Researcher: A phenylalanine at the end of a helix marks this site on a bacterial HigA family addiction module antitoxin. The binder is an antibody Fv, numbered sequentially along each chain.

Target: MVPRTRIPTHPGVILLREFLETVGISPAKLARHLGVPRSKVREIVSGTSAVEADMAWLLAGAFGTSPEFWIRLQNAYDLAVSRQARTDERLTGRV

Starting design: VH: EVQLVESGGGLVQPGGSLRLSCAASGFTIWASQIHWVRQAPGKGLEWVAAIAVDGSYTYYADSVKGRFTISADTSKNTAYLQMNSLRAEDTAVYYCSRYFRLVSSNVWGQGTLVTVSS VL: DIQMTQSPSSLSASVGDRVTITCRASQDISNYLAWYQQKPGKAPKLLIYSADELQSGVPSRFSGSRSGTDFTLTISSLQPEDFATYYCQQNYGYPFTFGQGTKVEIK

The predicted pose of the binder on its target:
Amino acid sequence: MVPRTRIPTHPGVILLREFLETVGISPAKLARHLGVPRSKVREIVSGTSAVEADMAWLLAGAFGTSPEFWIRLQNAYDLAVSRQARTDERLTGRV
Amino acid sequence: EVQLVESGGGLVQPGGSLRLSCAASGFTIWASQIHWVRQAPGKGLEWVAAIAVDGSYTYYADSVKGRFTISADTSKNTAYLQMNSLRAEDTAVYYCSRYFRLVSSNVWGQGTLVTVSS
Amino acid sequence: DIQMTQSPSSLSASVGDRVTITCRASQDISNYLAWYQQKPGKAPKLLIYSADELQSGVPSRFSGSRSGTDFTLTISSLQPEDFATYYCQQNYGYPFTFGQGTKVEIK
């Protein structure tokens, strides 16, 4: 009854595949340009950390997007993950 | 293999219209800015227009503002330049490019020739 | 609009020469300056972005530098394949204006 929703690509994976790989820039080089720790960019591109507001502004400045571009991608991902978890709870039992 | 391919160039009379296409492969244009740059025969490069494909903005050179419209269709992974009220001085090779502020225009199409002549 | 004044308009040099091309911006543009190479009948090719960053796959004989609003492209040892026209472009603010170009001819 509650449909399973495909989880959209994490914005960090989009950053890696659509931006960094297609221009030939490493996550480490991006971190240097942004003035952030290398681990922060690595966690984002691996999909284990969210793109939050400060990072969204940095990415917007670096790539010429809006900061909302990154926040909307993150919100779509977070909402889909939450929806899937709520669907799984309904299939396995009551609240 | 990241690629852009322009099409739609040709011969058109002054006052006429033409639509150029910029088809992308190897990347998704919805994540990119697409720019148009033109070059008149024997002349330098002139920036023409830009679109942020997430829909947040478009920009135009003064020489084309009000006559040209840049757009994108993400379902076809293609950007367009609609050119109206064409003039002889619009005769050029038109290139599309993918632009990021950090790395500038690092992917270019091969160009398409537009000739505006009686 | 930001004007980019590029010089020289043309030059001739021998293989092995050091070549310097300059662009001056009419206002501060930070490091938002790119250098492109264009061969006859071909699309422009990015050489340098952010004033001094070498694009992937571009030979290390190419370099860029900035001093205030003055930007320089240097070819440390000119090669036969470097025959081309070179353009600077600012990407600080729209419209993204180009310099007039510098044609480099090999003697």
């Amino acid at each position: 009854m509650v449909p399973r929703t495909r989880i959209p690509t994490h914005p960090g994976v989009i950053l890696l595949r659509e931006f960094l790989e297609t221009v030939g820039i490493s996550p480490a080089k991006l971190a240097r340009h942004l003035g952030v720790p290398r681990s922060k960019v690595r966690e984002i591109v691996s999909g284990t950390s969210a793109v939050e507001a400060d990072m969204a502004w940095l990415l917007a400045g670096a790539f010429g997007t809006s900061p909302e571009f990154w926040i909307r991608l993150q919100n779509a991902y977070d909402l889909a993950v939450s929806r899937q978890a709520r669907t799984d709870e309904r299939l396995t039992g009551r609240v | 293999e990241v690629q852009l391919v322009e099409s739609g160039g040709g011969l058109v009379q002054p006052g006429g219209s033409l639509r150029l296409s910029c088809a992308a492969s190897g990347f998704t244009i919805w994540a990119s800015q697409i720019h148009w740059v033109r070059q008149a025969p024997g002349k330098g490069l002139e920036w023409v227009a830009a679109i942020a494909v997430d829909g947040s903005y478009t920009y135009y050179a003064d020489s084309v503002k009000g006559r040209f419209t840049i757009s994108a269709d993400t379902s076809k992974n293609t950007a367009y330049l609609q050119m109206n009220s064409l003039r002889a001085e619009d005769t050029a090779v038109y290139y599309c490019s993918r632009y990021f502020r950090l790395v500038s225009s690092n992917v270019w199409g091969q160009g398409t020739l537009v000739t505006v002549s009686s | 609009d930001i004007q980019m004044t590029q010089s020289p308009s043309s030059l001739s040099a021998s293989v092995g020469d050091r070549v310097t091309i300059t662009c001056r911006a009419s206002q501060d543009i930070s490091n938002y300056l790119a250098w492109y190479q264009q061969k006859p009948g071909k699309a422009p090719k990015l050489l340098i972005y952010s004033a001094d960053e070498l694009q992937s796959g571009v030979p290390s004989r190419f370099s860029g530098s900035r001093s205030g609003t003055d930007f320089t492209l240097t070819i440390s040892s000119l090669q036969p394949e470097d025959f081309a026209t070179y353009y600077c472009q600012q990407n600080y603010g729209y419209p993204f204006t180009f310099g007039q170009g510098t044609k480099v001819e090999i003697k």

Modeller: Every structure and binding effect here is a computer prediction, not a measurement. That residue, target Phe63, forms a hydrophobic patch with Phe19, Val23 and Ile25, covered by the antibody's CDR-H3 loop.

Researcher: Would heavy-chain Trp30Ser/Val53Pro with light-chain Glu53Asp lose grip on the target?

Modeller: Yes, its predicted grip loosens, so the start remains the incumbent. Heavy-chain Trp30 lies against target Ile14, Phe69 and Leu73, and light-chain Glu53 forms a salt bridge with target Lys29. Both replacements are shorter, but the variant cannot be placed reliably, leaving the cause open.

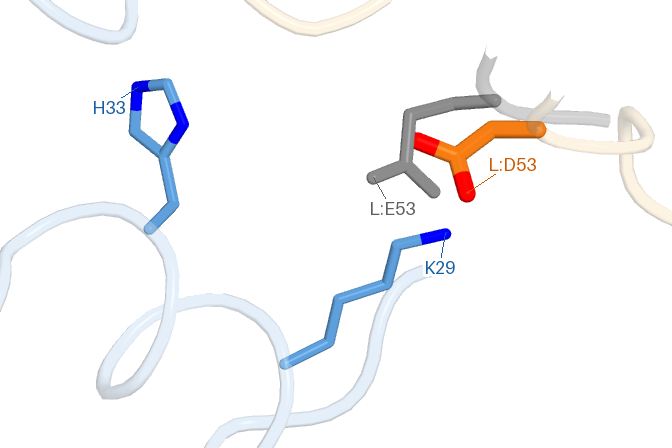
Light-chain Glu53Asp beside target Lys29 and His33, with the old side chain gray, the new one orange and target residues blue. Each close-up shows one of several predicted models, with close polar atoms joined by dashes; only those that persist from model to model count as bonds in the text.

Researcher: Is heavy-chain Gly55Gln/Val103Phe a tighter or looser binder than the incumbent?

Modeller: Far tighter, as modelled, and it becomes the incumbent. In CDR-H2, heavy-chain Gln55 hydrogen-bonds to the target's Gly64 backbone and touches Ser66, where glycine has no lasting contact. Heavy-chain Phe103 keeps valine's contacts with target Val23 and Ile25 and adds His33 and Phe63. Fuller hydrophobic coverage and the new bond may both contribute.

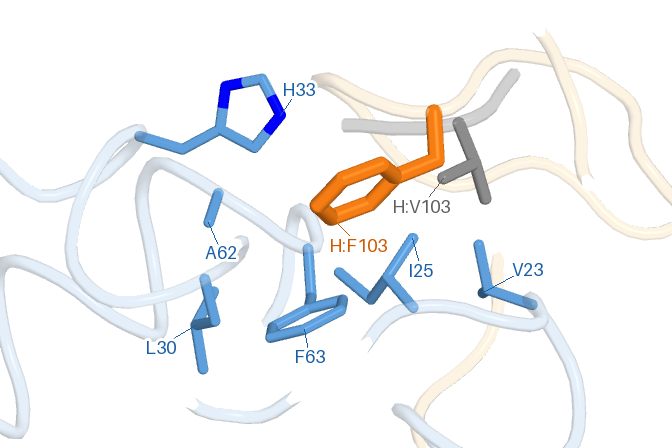
Heavy-chain Val103Phe among target Val23, Ile25, His33 and Phe63.

Researcher: What's the likely effect of heavy-chain Gly26His/Phe100Tyr with light-chain Tyr49Leu?

Modeller: A large predicted loss in binding. Heavy-chain Tyr100 meets the same target residues as phenylalanine, but light-chain Leu49, in the framework, loses tyrosine's hydrogen bond to target Lys29. Nearby light-chain contacts with target Val23 and Gly24 also disappear, so weakened light-chain support is a plausible cause.

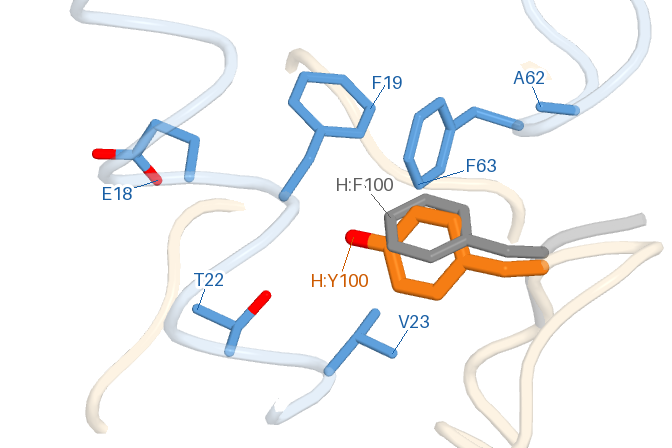
Heavy-chain Phe100Tyr beside target Phe19, Val23 and Phe63.

Researcher: Would heavy-chain Asp54Glu/Tyr57Lys/Arg101Asn loosen the grip?

Modeller: No, the computed grip tightens, and all three carry forward. Heavy-chain Glu54 retains the hydrogen bonds to target Ser66, and its longer side chain reaches Phe69. Heavy-chain Asn101 trades a backbone bond with target Ala62 for a bond to the Gly61 backbone, settling against Phe63 and Gly64. Either could improve the fit; heavy-chain position 57 has no stable contact before or after.

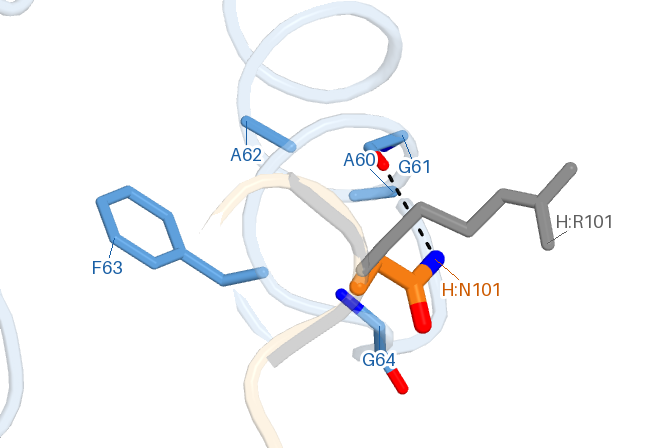
Heavy-chain Arg101Asn along target Ala60 to Gly64.

Researcher: Does heavy-chain Trp30Ser/Ala52Ser/Thr58Ile bind more tightly or more loosely?

Modeller: Neither; predicted affinity roughly matches the incumbent, which stays. Heavy-chain Ser30 gives up tryptophan's contact with target Phe69, while heavy-chain Ser52 just grazes target Gly64. The large ring appears dispensable here, unless the other edits compensate.

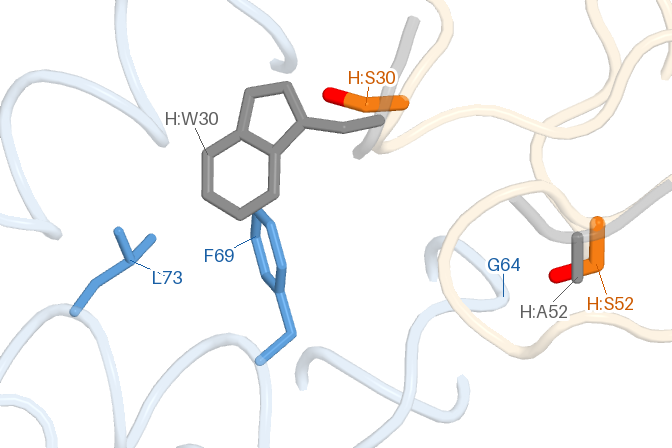
Heavy-chain Trp30Ser/Ala52Ser with target Gly64, Phe69 and Leu73.

Researcher: What should heavy-chain Phe27Leu/Trp30Phe/Tyr99Leu do?

Modeller: Predicted binding drops sharply. The antibody sits differently, and none of the replacements holds a target contact. Heavy-chain Phe27 and Tyr99 only brush target Glu18 and Phe63 in the incumbent, so their role may lie in shaping the loops.

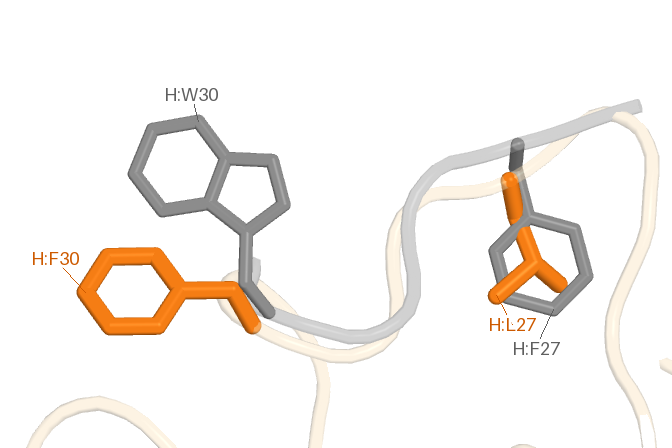
Heavy-chain Trp30Phe/Phe27Leu, with the old binder laid onto the new pose and no target residue near enough to draw.

Researcher: Would heavy-chain Phe100Leu/Phe103Leu/Asn106Val lose grip?

Modeller: No, the modelled grip stays about the same, and the incumbent stands. The leucines lose target Thr22 and His33 but between them still cover Phe19, Val23, Ile25 and Phe63. Heavy-chain Val106 rests on target Val23, perhaps offsetting their smaller size. Aliphatic side chains can apparently serve this patch too.

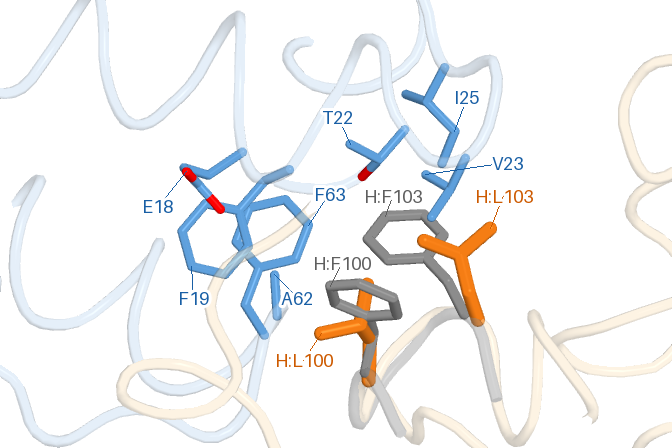
Heavy-chain Phe100Leu/Phe103Leu with target Phe19, Val23, Ile25 and Phe63.

Researcher: Is heavy-chain Ala31Val/Tyr99Ile/Asn106Thr tighter or looser?

Modeller: Neither, by prediction, so it is set aside. Heavy-chain Val31 adds target Glu18 to alanine's contacts with Phe19 and Phe69. The other two positions still only skim the target, which fits a neutral result.

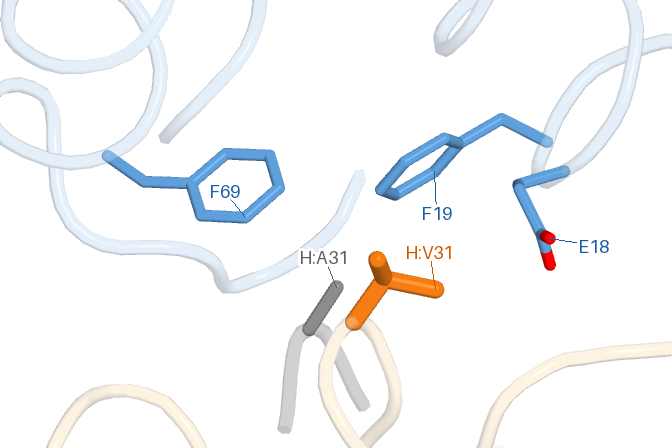
Heavy-chain Ala31Val near target Glu18, Phe19 and Phe69.

Researcher: What's the likely effect of heavy-chain Arg98His/Phe100Ile/Phe103Leu?

Modeller: A loss in computed binding. Heavy-chain His98 lacks arginine's hydrogen bond to the target's Glu18 backbone. Heavy-chain Ile100 loses target Phe19 and Thr22, and heavy-chain Leu103 loses target His33 and Phe63. That leucine also occurs in a neutral design, so suspicion falls on the other edits or the combination.

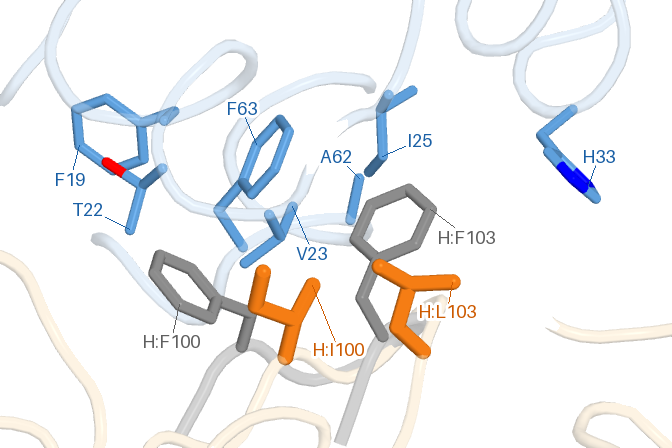
Heavy-chain Phe100Ile/Phe103Leu with target Phe19, Val23, His33 and Phe63.

Researcher: Would heavy-chain Thr28Asn/Val107Gly with light-chain Tyr49Met weaken the hold?

Modeller: Yes, the predicted hold weakens greatly. Light-chain Met49 touches target Ile25 but has no hydroxyl to reproduce tyrosine's hydrogen bonds with Lys29 and His33. Heavy-chain Asn28 loses a backbone bond to target Glu18, and heavy-chain Gly107 a faint contact with target Thr22. The missing hydrogen bonds are likely contributors.

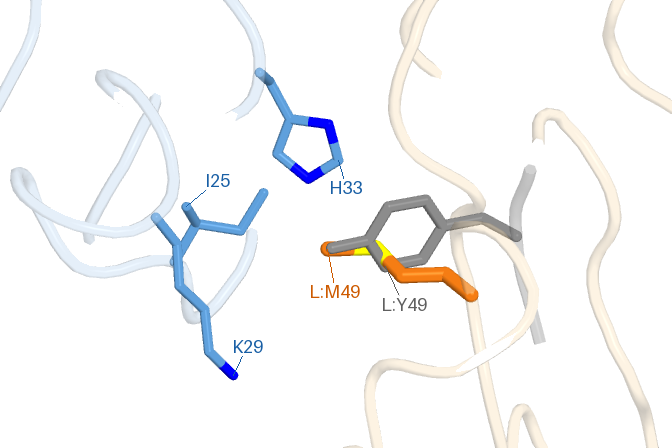
Light-chain Tyr49Met beside target Ile25, Lys29 and His33.

Researcher: Against the incumbent, is heavy-chain Arg98Glu/Phe103Arg with light-chain Tyr49Ser tighter or looser?

Modeller: Much looser in the prediction, with no trustworthy structure to explain why. Judging from the incumbent, these edits would put an acid near target Glu18, push a charge into the hydrophobic patch and shorten the reach toward target Lys29. Any could be costly.

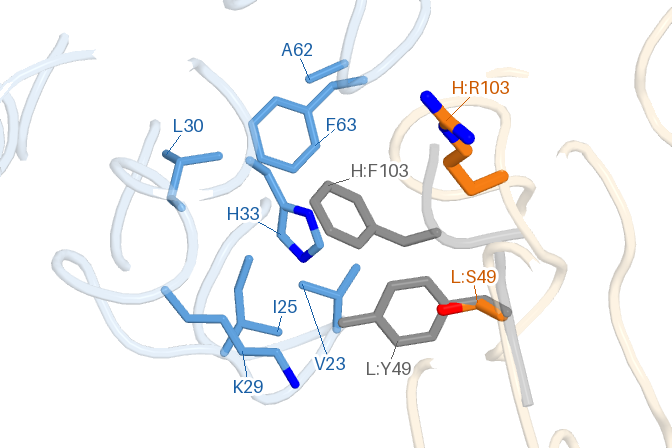
Heavy-chain Phe103Arg and light-chain Tyr49Ser laid onto the earlier design's pose, near target Ile25, Lys29, His33 and Phe63.

Researcher: What's expected from heavy-chain Phe100His/Leu102Ile with light-chain Glu53Phe?

Modeller: No real change in predicted binding, so the incumbent stays. Heavy-chain His100 preserves most ring contacts and hydrogen-bonds to the target's Phe63 backbone. Heavy-chain Ile102 keeps the backbone pairing with target Ala62. Light-chain Phe53 still meets target His33 but forfeits salt bridges to Lys29 and Arg32, suggesting these are dispensable or compensated.

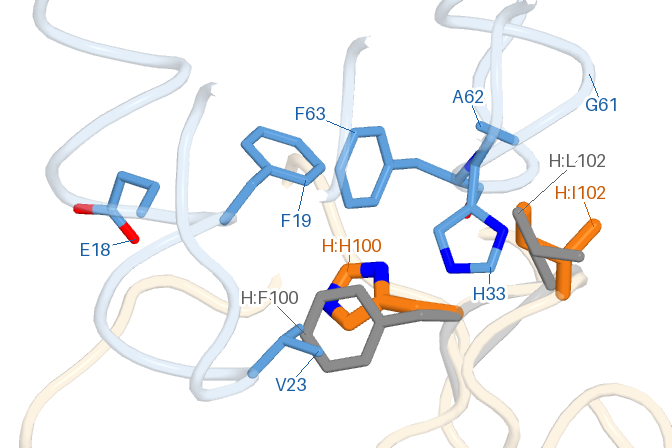
Heavy-chain Phe100His/Leu102Ile with target Phe19, His33, Ala62 and Phe63.

Researcher: Would heavy-chain Arg98Ser/Tyr99Leu/Phe103Tyr lose grip?

Modeller: Yes, the computed grip loosens severely. Its placement is too uncertain to assign contacts. Serine is probably too short to replace arginine's bond to target Glu18, and tyrosine may bury a hydroxyl near target Ile25. Heavy-chain Tyr99Leu also recurs from another large loss, though it is not isolated.

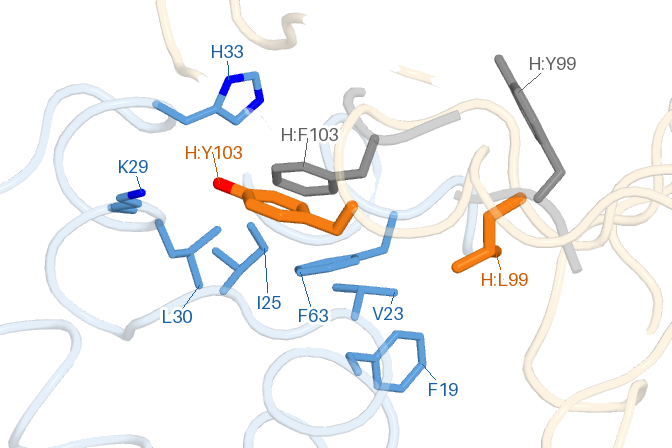
Heavy-chain Phe103Tyr/Tyr99Leu with target Val23, Ile25, His33 and Phe63.

Researcher: Is heavy-chain Ala31Ile/Val53Pro/Asn106Ala tighter or looser?

Modeller: Tighter, as predicted, making it the incumbent. Heavy-chain Ile31 meets target Phe19 and Phe69 just as alanine does, while heavy-chain Pro53 and Ala106 make no lasting contact. The contacts explain little. Isoleucine might fill the space better than alanine or valine, or proline might stiffen CDR-H2, although it also appears in a weaker-ranked design.

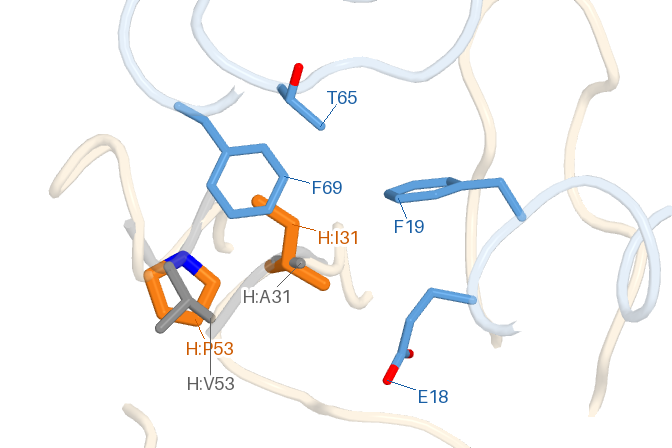
Heavy-chain Ala31Ile/Val53Pro with target Glu18, Phe19, Thr65 and Phe69.

Researcher: What's the likely effect of heavy-chain Thr28Asn/Asn101Tyr?

Modeller: A loss in modelled binding. Heavy-chain Asn28 keeps its backbone bond to target Glu18 but lacks threonine's side-chain bond. Heavy-chain Tyr101 spreads across target Gly61 to Gly64 yet loses the bond to Gly61. Broader packing seemingly fails to repay the lost hydrogen bonds.

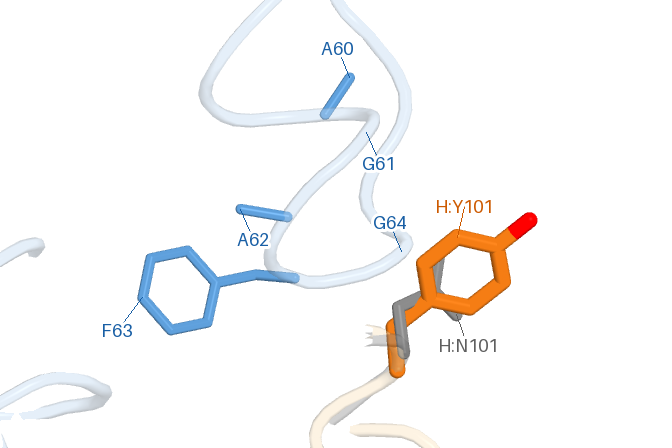
Heavy-chain Asn101Tyr along target Ala60 to Gly64.

Researcher: Which design comes out best overall?

Modeller: The one carrying heavy-chain Ala31Ile/Val53Pro/Asp54Glu/Gly55Gln/Tyr57Lys/Arg101Asn/Val103Phe/Asn106Ala, with the light chain unchanged. Its interface is confidently modelled, and its predicted binding far exceeds the start's.

Final design: VH: EVQLVESGGGLVQPGGSLRLSCAASGFTIWISQIHWVRQAPGKGLEWVAAIAPEQSKTYYADSVKGRFTISADTSKNTAYLQMNSLRAEDTAVYYCSRYFNLFSSAVWGQGTLVTVSS VL: DIQMTQSPSSLSASVGDRVTITCRASQDISNYLAWYQQKPGKAPKLLIYSADELQSGVPSRFSGSRSGTDFTLTISSLQPEDFATYYCQQNYGYPFTFGQGTKVEIK

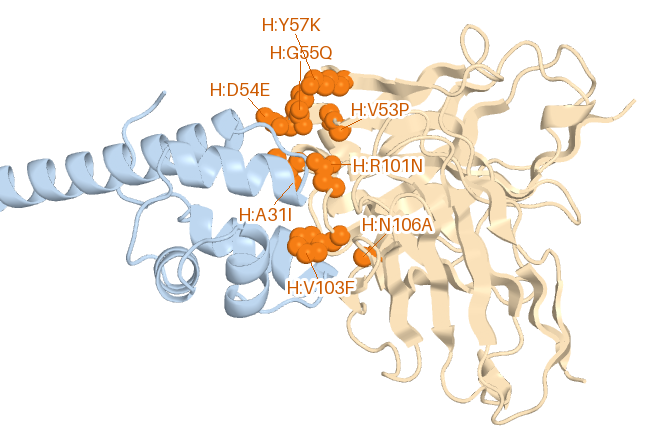
The final complex, with the target pale blue, the binder pale orange and side chains that differ from the start as orange spheres.

Researcher: What does this target want from a binder?

Modeller: The predictions favor hydrophobic cover for target Phe19, Val23, Ile25 and Phe63, supplied by phenylalanines at heavy-chain 100 and 103, with heavy-chain Ile31 beside target Phe69. Leucines at 100 and 103, or histidine at 100, are tolerated in particular combinations.

Around that patch, they favor polar partners for the target's exposed backbone: heavy-chain Glu54, Gln55, Arg98 and Asn101 for target Ser66, Gly64, Glu18 and Gly61, respectively. Heavy-chain Thr28 also holds target Glu18, the heavy-chain Leu102 backbone pairs with target Ala62, and light-chain Tyr49 bonds to target Lys29 and His33.

They disfavor designs that replace light-chain Tyr49 or heavy-chain Thr28 or Arg98, put arginine or tyrosine at heavy-chain 103, or put leucine at heavy-chain 99. Because the edits always come in groups, each single-position preference remains an inference.